Antibody edits against a polymerase nucleotidyl transferase domain-containing protein

The site on this polymerase nucleotidyl transferase domain-containing protein posed a mixed chemical problem. Acidic and basic side chains lay among hydrophobic patches and exposed backbone, so an antibody had to cover nonpolar surface while finding partners for the polar groups it screened from water.

Target sequence: MAAPVKNLTKDALSKVVTKIVEHFQPEKIILFGSHAWGEPTTYSDVDILVVMDVEGSLIRKEAEISRIARPKLVPMDIIVRTPEQIHYRLKIGDPFIQRIIREGEVLYERRVKEWVAKAEGDY

Starting antibody Fv: VH: EVQLLESGGGLVQPGGSLRLSCAASGFTFSSGAMSWVRQAPGKGLEWVSSIIPAIDIIYYADSVKGRFTISRDNSKNTLYLQMNSLRAEDTAVYYCAREVRDESQGGRRTIVWGQGTTVTVSS VL: QAVLTQPASLSASPGASASLTCTLRSGIRVEYYDIYWYQQKPGSPPQYLLRYLTDSIKQQGSGVPSRFSGSKDASANAGILLISGLQSEDEADYYCMILQTPEYVFGGGTKLTVL

A model of the two together, with the target as the first chain:
């Protein structure tokens, strides 16, 4: 008997968040789209925004994160934006970014305490 | 409209235990973070613990790790805080707080607070 | 070092304006955070006033008068709660907060006295 879709998605989300945090130390991870503000179906993509500093190509960073963290059994769309890009898009009223910030579910956010712990060694 | 009602506070001796409850109405199971915040007499507000239901991950303030356990029962729309090995410094009003979608604001996530329940730890 | 710093007290006259600051510590940029504001009167729970991210993304709490408003001073790395037309019932403790999900990070509070 197959596991319910929501339970499988939750397990996948937890593993994805853990892998992204461990490998990339992002500022924030936000769930958006139908899994955050709608009624997801079995075929609905899990939409994740990763907020982090990126030197170089966003497209390459997205591919790198997807290679390391994307599960095989759950359709998932991972996008990457820098904090400066988020702030700029909010300033100019970008409706896509505004909706993510207003209605998205934050799954992870770097705290000052965690940042210091990573600099001295993870606990 | 989402409403939160805490209960389970009381007078307890040091080393004792209490279980706080926070009953919620007017929201769905898939709400965002569910949290406990406390305020000691004459002091400011202090975050205690949270659970993020989407990924089933639990966080604790250092001051309560190992002594407090946050949990939930979705069938009863209730959040719990099991407090063991209580100390005088745990004396506070305990509030629950929950991130919910506010449909009157176009689905923007907002934070709803309960009315608080008082815990007094004294010999 | 505290993440959010608020002055311990502030006094202002009835009818005047009060500007309450909430300064984020170095390394945390105010531009990136909703700044939540709460009012607390003695013996009562905190009451949500408003939150401010940008002029286009902000929220007034239900029933909160428009004389309460939020803003930011990026050069000071601070959130600001402005209370205009001060009334005696505005005398209270005021807390700022940022949400570093899932942690609620509070300032130490400002006691506003209306003289």
């Amino acid at each position: 008997m197959a596991a319910p879709v929501k339970n499988l998605t939750k397990d996948a989300l937890s593993k994805v968040v853990t892998k992204i945090v461990e490998h990339f130390q992002p500022e924030k991870i936000i769930l958006f789209g139908s899994h955050a503000w709608g009624e997801p179906t079995t075929y609905s993509d899990v939409d994740i925004l990763v907020v982090m500093d990126v030197e170089g190509s966003l497209i390459r960073k997205e591919a790198e994160i997807s290679r390391i963290a994307r599960p095989k059994l759950v359709p998932m769309d991972i996008i990457v934006r820098t904090p400066e890009q988020i702030h700029y898009r909010l300033k100019i009223g970008d409706p896509f970014i505004q909706r993510i910030i207003r209605e998205g579910e934050v799954l992870y956010e770097r705290r000052v305490k965690e940042w210091v712990a990573k600099a001295e060694g993870d606990y | 409209e989402v409403q939160l009602l805490e209960s389970g506070g009381g007078l307890v001796q040091p080393g004792g235990s209490l279980r706080l409850s926070c009953a919620a109405s007017g929201f769905t199971f898939s709400s965002g973070a569910m949290s406990w915040v406390r305020q000691a007499p004459g002091k400011g507000l202090e975050w205690v613990s949270s659970i993020i239901p989407a990924i089933d991950i639990i966080y604790y303030a250092d001051s309560v790790k190992g002594r407090f356990t946050i949990s939930r029962d979705n069938s009863k729309n209730t959040l719990y805080l099991q407090m063991n090995s209580l100390r005088a410094e745990d004396t506070a009003v305990y509030y629950c707080a929950r991130e919910v979608r506010d449909e009157s604001q176009g689905g923007r996530r907002t934070i709803v607070w309960g009315q608080g329940t008082t815990v007094t730890v004294s010999s | 070092q505290a993440v959010l710093t608020q002055p311990a007290s502030l006094s202002a006259s009835p009818g005047a304006s009060a500007s309450l600051t909430c300064t984020l510590r170095s390394g945390i940029r105010v531009e990136y955070y909703d700044i939540y504001w709460y009012q607390q009167k003695p013996g009562s729970p905190p009451q949500y006033l408003l939150r401010y991210l940008t002029d286009s993304i902000k929220q007034q709490g239900s029933g909160v008068p428009s004389r309460f408003s939020g803003s930011k001073d990026a050069s000071a790395n601070a959130g600001i709660l402005l209370i205009s037309g001060l009334q005696s019932e505005d005398e209270a403790d005021y807390y700022c907060m940022i949400l570093q999900t899932p942690e609620y990070v509070f300032g130490g509070g400002t006691k506003l006295t209306v003289l």

All structures and binding changes here were computed predictions, not laboratory observations. Residues are numbered sequentially along each chain. Each design was made from, and compared with, the baseline, meaning the best design up to that point.

The first design carried light-chain Thr54→Ile, at a CDR-L2 position with no consistent target contact. The edit was predicted to be very harmful and was dropped. The antibody could no longer be placed reliably, which the threonine's contacts did not explain.

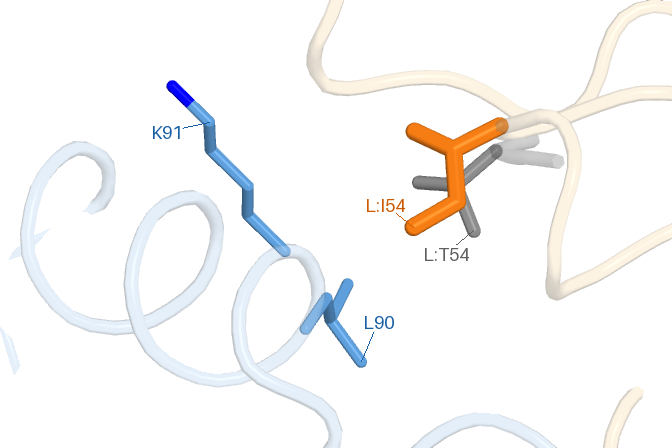
Light-chain Thr54→Ile is laid onto the earlier pose, with the old side chain gray, the new one orange, and target Leu90 and Lys91 blue. In every panel, a dashed line is a polar contact in that particular model; the text counts only contacts that most of the models share.

Heavy-chain Arg109→Lys changed a CDR-H3 residue that hydrogen-bonded to the backbone of target Ala36, Arg102, Glu103 and Gly104 and formed a salt bridge with Glu105. This was a better predicted binder and became the baseline. Lysine kept the bonds to Arg102 and Gly104, while heavy-chain Arg101 took over those to Ala36 and Glu103, giving up its Glu103 salt bridge. Heavy-chain Asp56 also paired with target Lys10, so the benefit may have come from the wider rearrangement.

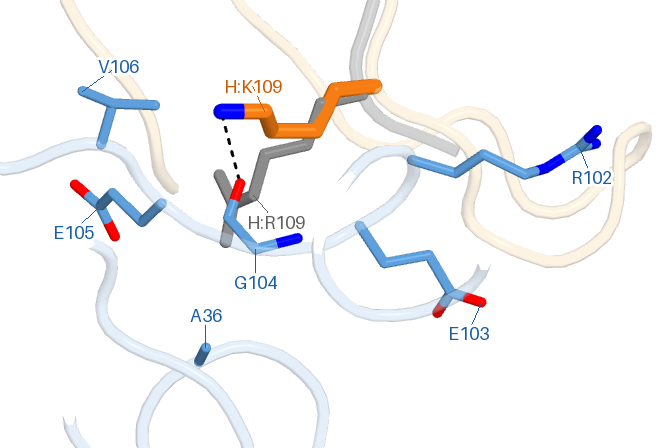
Heavy-chain Arg109→Lys is shown with target Ala36 and Arg102 through Val106.

Heavy-chain Gly106→Ala added a methyl group where CDR-H3 grazed target Glu103. It was expected to hurt badly and was not kept. Alanine made the same marginal contact, but the antibody shifted, perhaps because the loop needed glycine's backbone freedom.

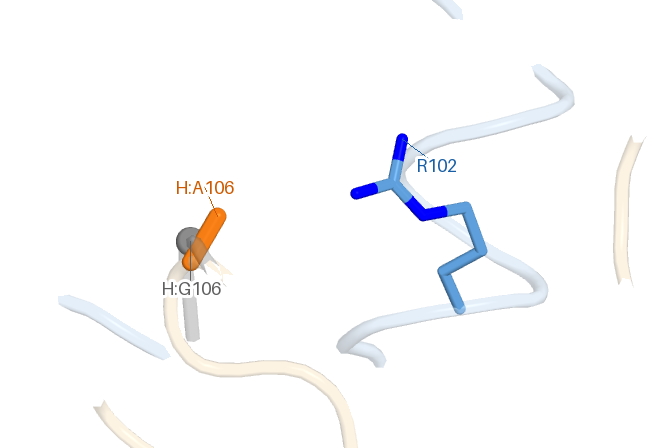
Heavy-chain Gly106→Ala is shown near target Arg102.

Heavy-chain Ile55→Tyr replaced a CDR-H2 side chain nestled against target Leu13, Ser14 and Leu107. The result, a much poorer predicted binder, was discarded. No dependable binding arrangement emerged, suggesting that the larger ring did not fit this mostly hydrophobic patch.

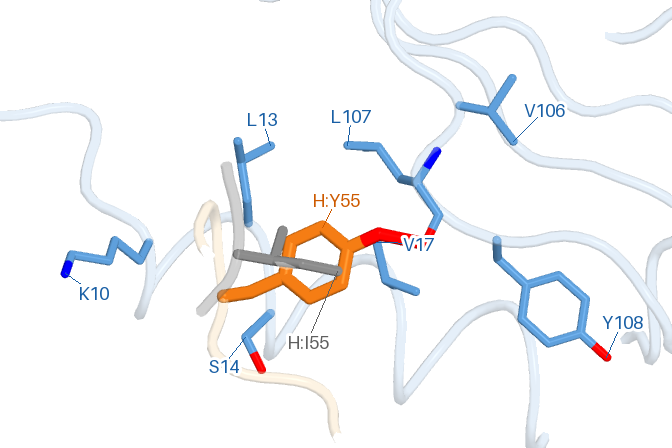
Heavy-chain Ile55→Tyr appears among target Leu13, Ser14, Val17 and Leu107.

In CDR-H1, heavy-chain Gly32→Tyr altered a residue that only brushed target Glu105. Predicted to be strongly deleterious, it was rejected. The complex became uncertain, possibly because there was no room for an aromatic ring.

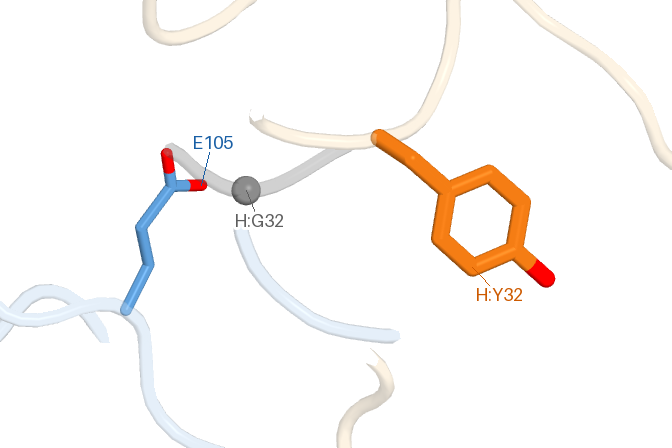
Heavy-chain Gly32→Tyr is overlaid on the earlier pose beside target Glu105.

The next design combined heavy-chain Gly106→Asn + light-chain Ile28→Leu + light-chain Tyr32→Arg. On the target, the glycine had skimmed Glu103, the isoleucine had rested on Val112, and the tyrosine had covered Pro83 and His87. The set was predicted to be harmful, and the baseline stood. Asparagine still skimmed Glu103, leucine nearly lost Val112, and arginine kept Pro83 while forming salt bridges with target Glu27 and Glu84. Heavy-chain Glu99 also came near target Glu105. Lost packing and repulsion may have outweighed the new bridges, but no single edit could be blamed.

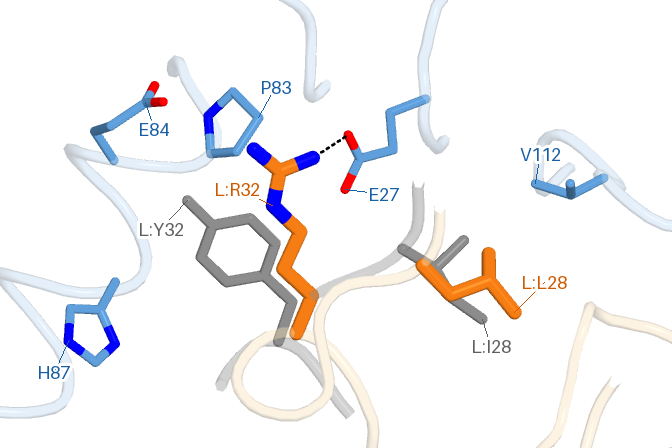
Light-chain Tyr32→Arg + Ile28→Leu are shown with target Glu27, Pro83, Glu84, His87 and Val112.

Heavy-chain Lys109→Gln changed the residue lying along target Arg102, Glu103 and Gly104 to a neutral amide. This was expected to hurt severely, so lysine stayed. The antibody found no well-defined position, suggesting that these backbone carbonyls and nearby glutamates favored a positive charge.

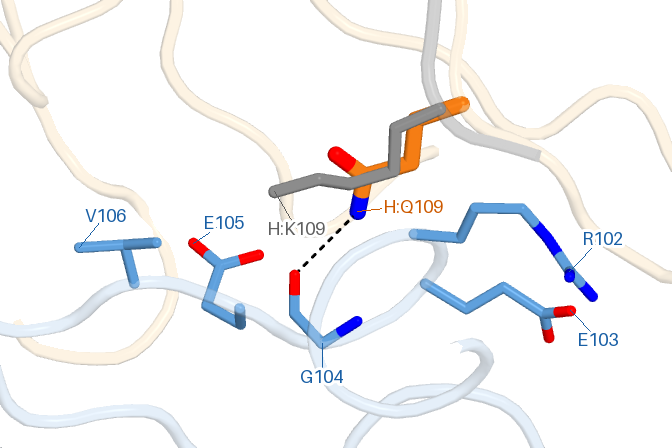
Heavy-chain Lys109→Gln appears beside target Arg102 through Val106.

Another design joined heavy-chain Arg101→Lys + light-chain Tyr32→Arg + light-chain Leu99→Tyr. The original arginine had bonded to the backbone of target Ala36 and Glu103 and leaned on Trp37, the tyrosine had covered Pro83 and His87, and the leucine had grazed Glu109. This far poorer predicted binder was set aside. Lysine retained only a faint touch on Trp37, the new arginine met target Glu27 and Pro83, and the new tyrosine hardly reached Glu109. Light-chain Gln100 gained contacts with target Glu109 and Arg110. Losing the arginine's backbone bonds was a plausible cost, though that edit was not isolated.

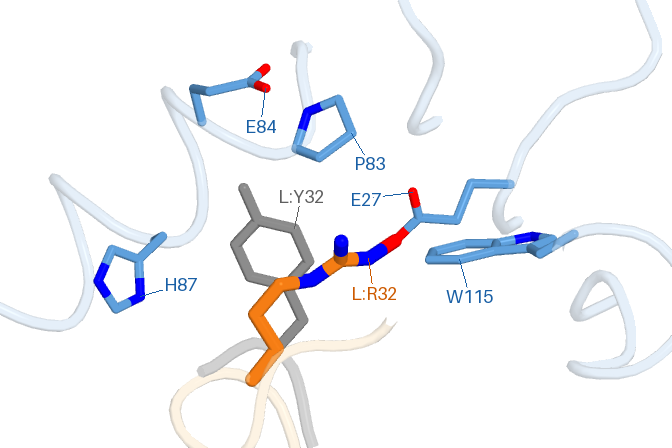
Light-chain Tyr32→Arg is shown with target Glu27, Pro83, Glu84, His87 and Trp115.

Light-chain Thr101→Val swapped a hydroxyl for a methyl in CDR-L3, where threonine sat against target Val106 and made a backbone hydrogen bond to Glu109. The edit was predicted to be highly deleterious and was dropped. No trustworthy complex resulted. Since the two side chains are similar in shape, polarity may have mattered, although the contacts did not show how.

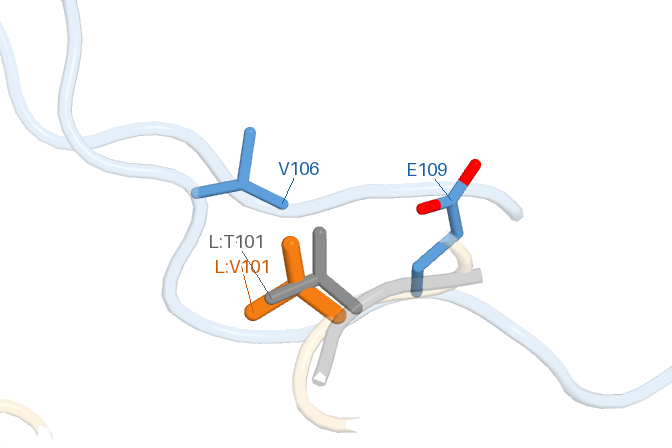
Light-chain Thr101→Val appears with target Val106 and Glu109.

Heavy-chain Ile57→Arg changed a CDR-H2 residue that scarcely reached target Ser14. It was predicted to be helpful and entered the baseline. Arginine hydrogen-bonded to target Thr18 and to both the backbone and side chain of Ser14, so its length and polar tip probably suited this helix. Elsewhere, heavy-chain Pro53 lost a backbone bond to target Lys10, and heavy-chain Arg101 traded its bonds to the target backbone for a salt bridge with Glu103.

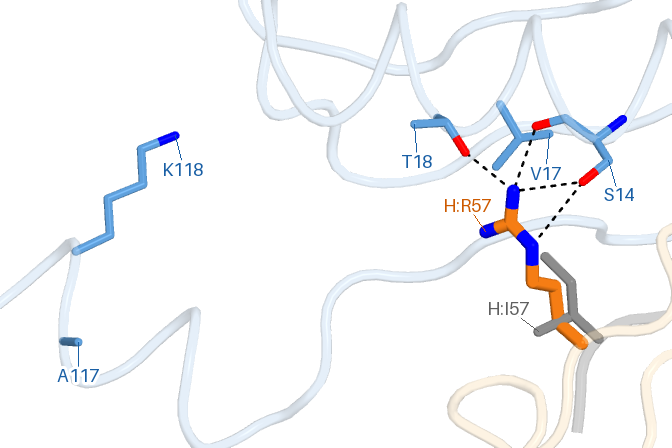
Heavy-chain Ile57→Arg is shown near target Ser14, Val17 and Thr18.

Light-chain Thr101→Val was then tried on this baseline, where threonine touched target Val106 and bonded to Glu109 through both backbone and side chain. It gave a poorer predicted binder, and threonine remained. Valine preserved the packing and backbone bond but lacked the hydroxyl bond, a likely part of the cost here. Light-chain Ile57 also lost contact with target Leu90.

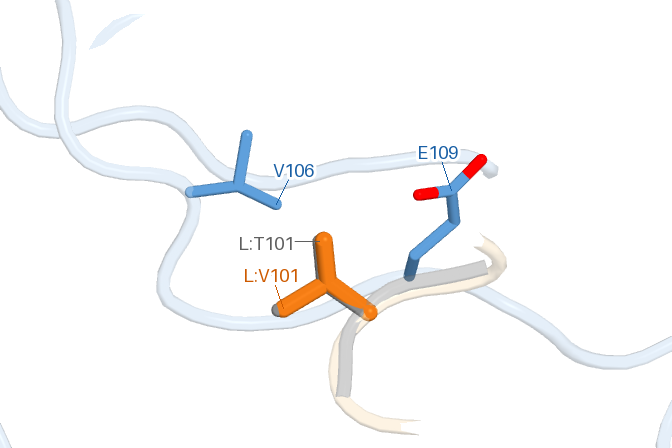
Light-chain Thr101→Val is drawn beside target Val106 and Glu109.

Heavy-chain Ile52→Leu + Gln105→Pro + Ile111→Val came next. Ile52 had lightly touched target Val106 and Leu107, Gln105 had made a backbone hydrogen bond to target Arg102, and Ile111 had no lasting target partner. Together the edits were expected to hurt greatly, and none was kept. The antibody adopted a different pose, with leucine against target Glu105 and neither proline nor valine engaged. Proline might have distorted CDR-H3, but its effect could not be separated from the others.

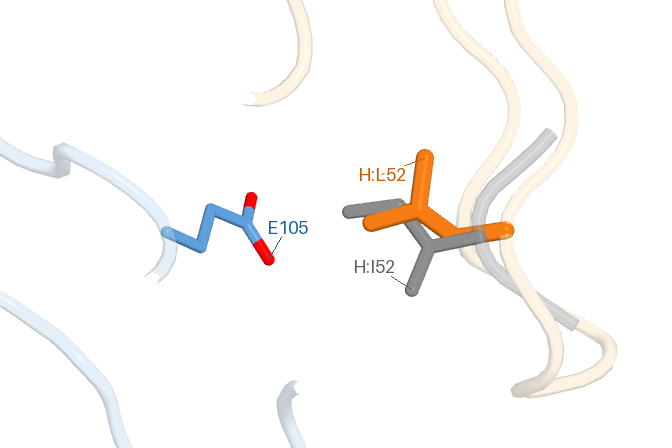
Heavy-chain Ile52→Leu is shown near target Glu105, with the old antibody laid onto the new pose.

Heavy-chain Lys109→Arg restored the starting residue where lysine bonded to the backbone of target Arg102 and Gly104. The reversal was predicted to be neutral, leaving the baseline unchanged. Arginine gained a salt bridge with target Glu105 but lacked the Gly104 bond, and heavy-chain Gln105 lost its bond to Arg102. These changes may have cancelled, and lysine's earlier advantage apparently depended on context.

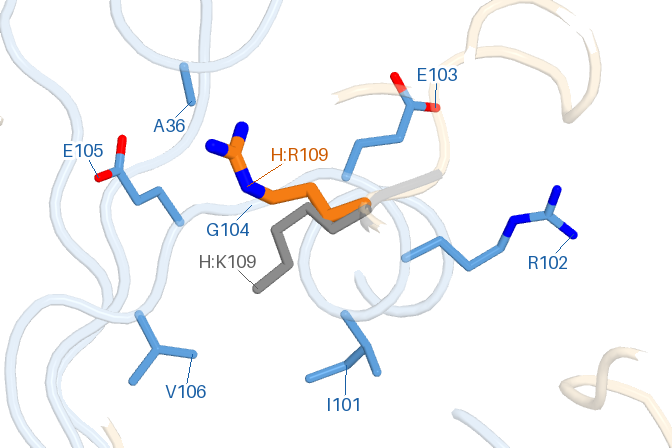
Heavy-chain Lys109→Arg appears with target Ala36 and Ile101 through Val106.

Light-chain Ile57→Leu reshaped a CDR-L2 side chain resting on target Leu90, Gln98 and Arg102. It was predicted to be harmless but offered no gain, so isoleucine stayed. Leucine lay against target Leu90 and Ile101, probably exchanging one adequate fit for another.

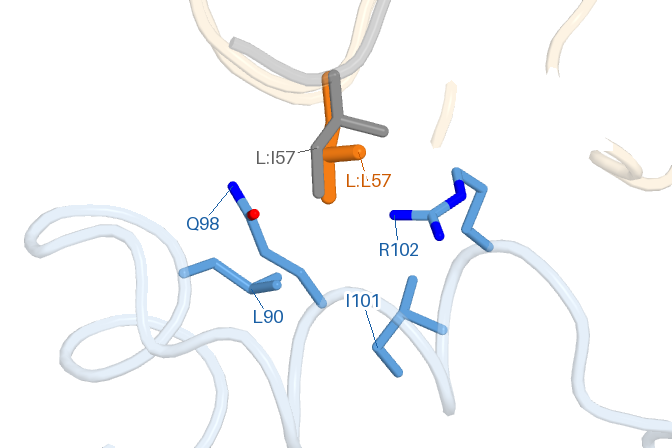
Light-chain Ile57→Leu is shown among target Leu90, Gln98, Ile101 and Arg102.

Heavy-chain Ala33→Leu + Arg108→Met + Lys109→Arg were made together. Alanine had no regular target contact, arginine had pressed against the like-charged target Arg102, and lysine had run along Arg102 through Gly104. The combination was predicted to be beneficial and became the baseline. Leucine remained unengaged, methionine kept the Arg102 packing without the charge, and the restored arginine added bonds to the backbone of target Ala36 and Glu103. Heavy-chain Ile52 settled against target Leu107, while light-chain Thr101 lost its side-chain bond to target Glu109. Reduced repulsion and added backbone bonding were plausible contributors, but no edit could be credited alone.

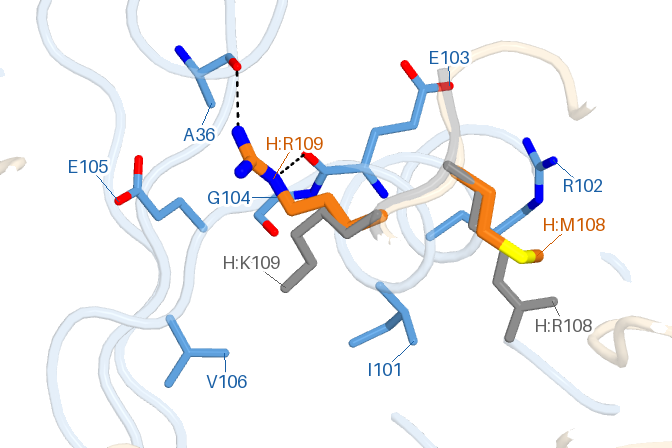
Heavy-chain Lys109→Arg + Arg108→Met are shown with target Ala36 and Ile101 through Val106.

Light-chain Tyr32→Asn replaced the CDR-L1 ring lying on target Pro83 and His87. It was expected neither to help nor to hurt and was not adopted. Asparagine only brushed target Lys28 and Pro83, suggesting that the ring's packing was dispensable.

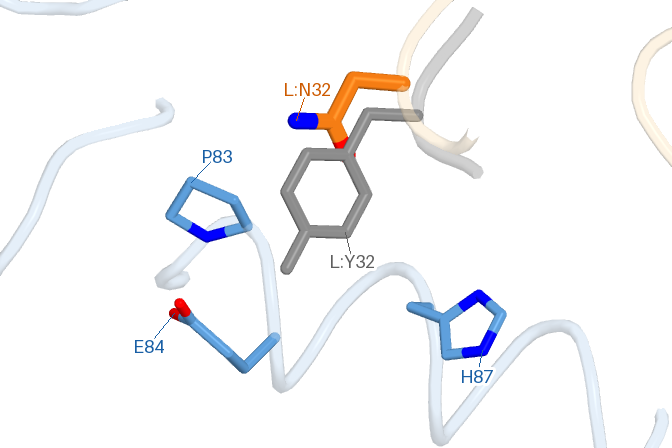
Light-chain Tyr32→Asn appears beside target Pro83, Glu84 and His87.

The best design overall carried heavy-chain Ala33→Leu + Ile57→Arg + Arg108→Met. It was a far better predicted binder than the starting antibody, with a confidently modelled interface.

Final sequence: VH: EVQLLESGGGLVQPGGSLRLSCAASGFTFSSGLMSWVRQAPGKGLEWVSSIIPAIDRIYYADSVKGRFTISRDNSKNTLYLQMNSLRAEDTAVYYCAREVRDESQGGMRTIVWGQGTTVTVSS VL: QAVLTQPASLSASPGASASLTCTLRSGIRVEYYDIYWYQQKPGSPPQYLLRYLTDSIKQQGSGVPSRFSGSKDASANAGILLISGLQSEDEADYYCMILQTPEYVFGGGTKLTVL

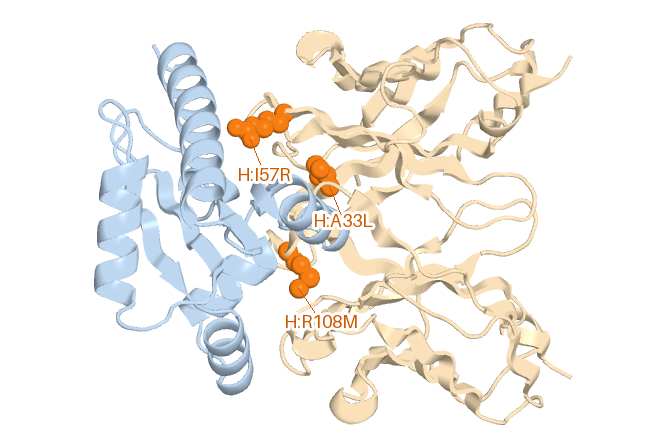
The whole final complex is shown with the target pale blue, the antibody pale orange, and side chains that differ from the start as orange spheres.

The predictions favored a positive side chain, lysine or arginine, at heavy-chain 109 along target Arg102 through Gly104. They also favored isoleucine at heavy-chain 55 against target Leu13 and Leu107, arginine at heavy-chain 57 to reach target Ser14 and Thr18, and threonine at light-chain 101 beside target Val106 and Glu109. Combined edits gave weaker support for keeping heavy-chain Arg101 against target Trp37 and Glu103, and for an uncharged residue at heavy-chain 108 beside target Arg102. Leucine at light-chain 57 and asparagine at light-chain 32 were tolerated. The predictions argued against tyrosine at heavy-chain 32 or 55, replacement of heavy-chain Gly106, removal of the charge at heavy-chain 109, and nonpolar substitutes for light-chain Thr54 or Thr101.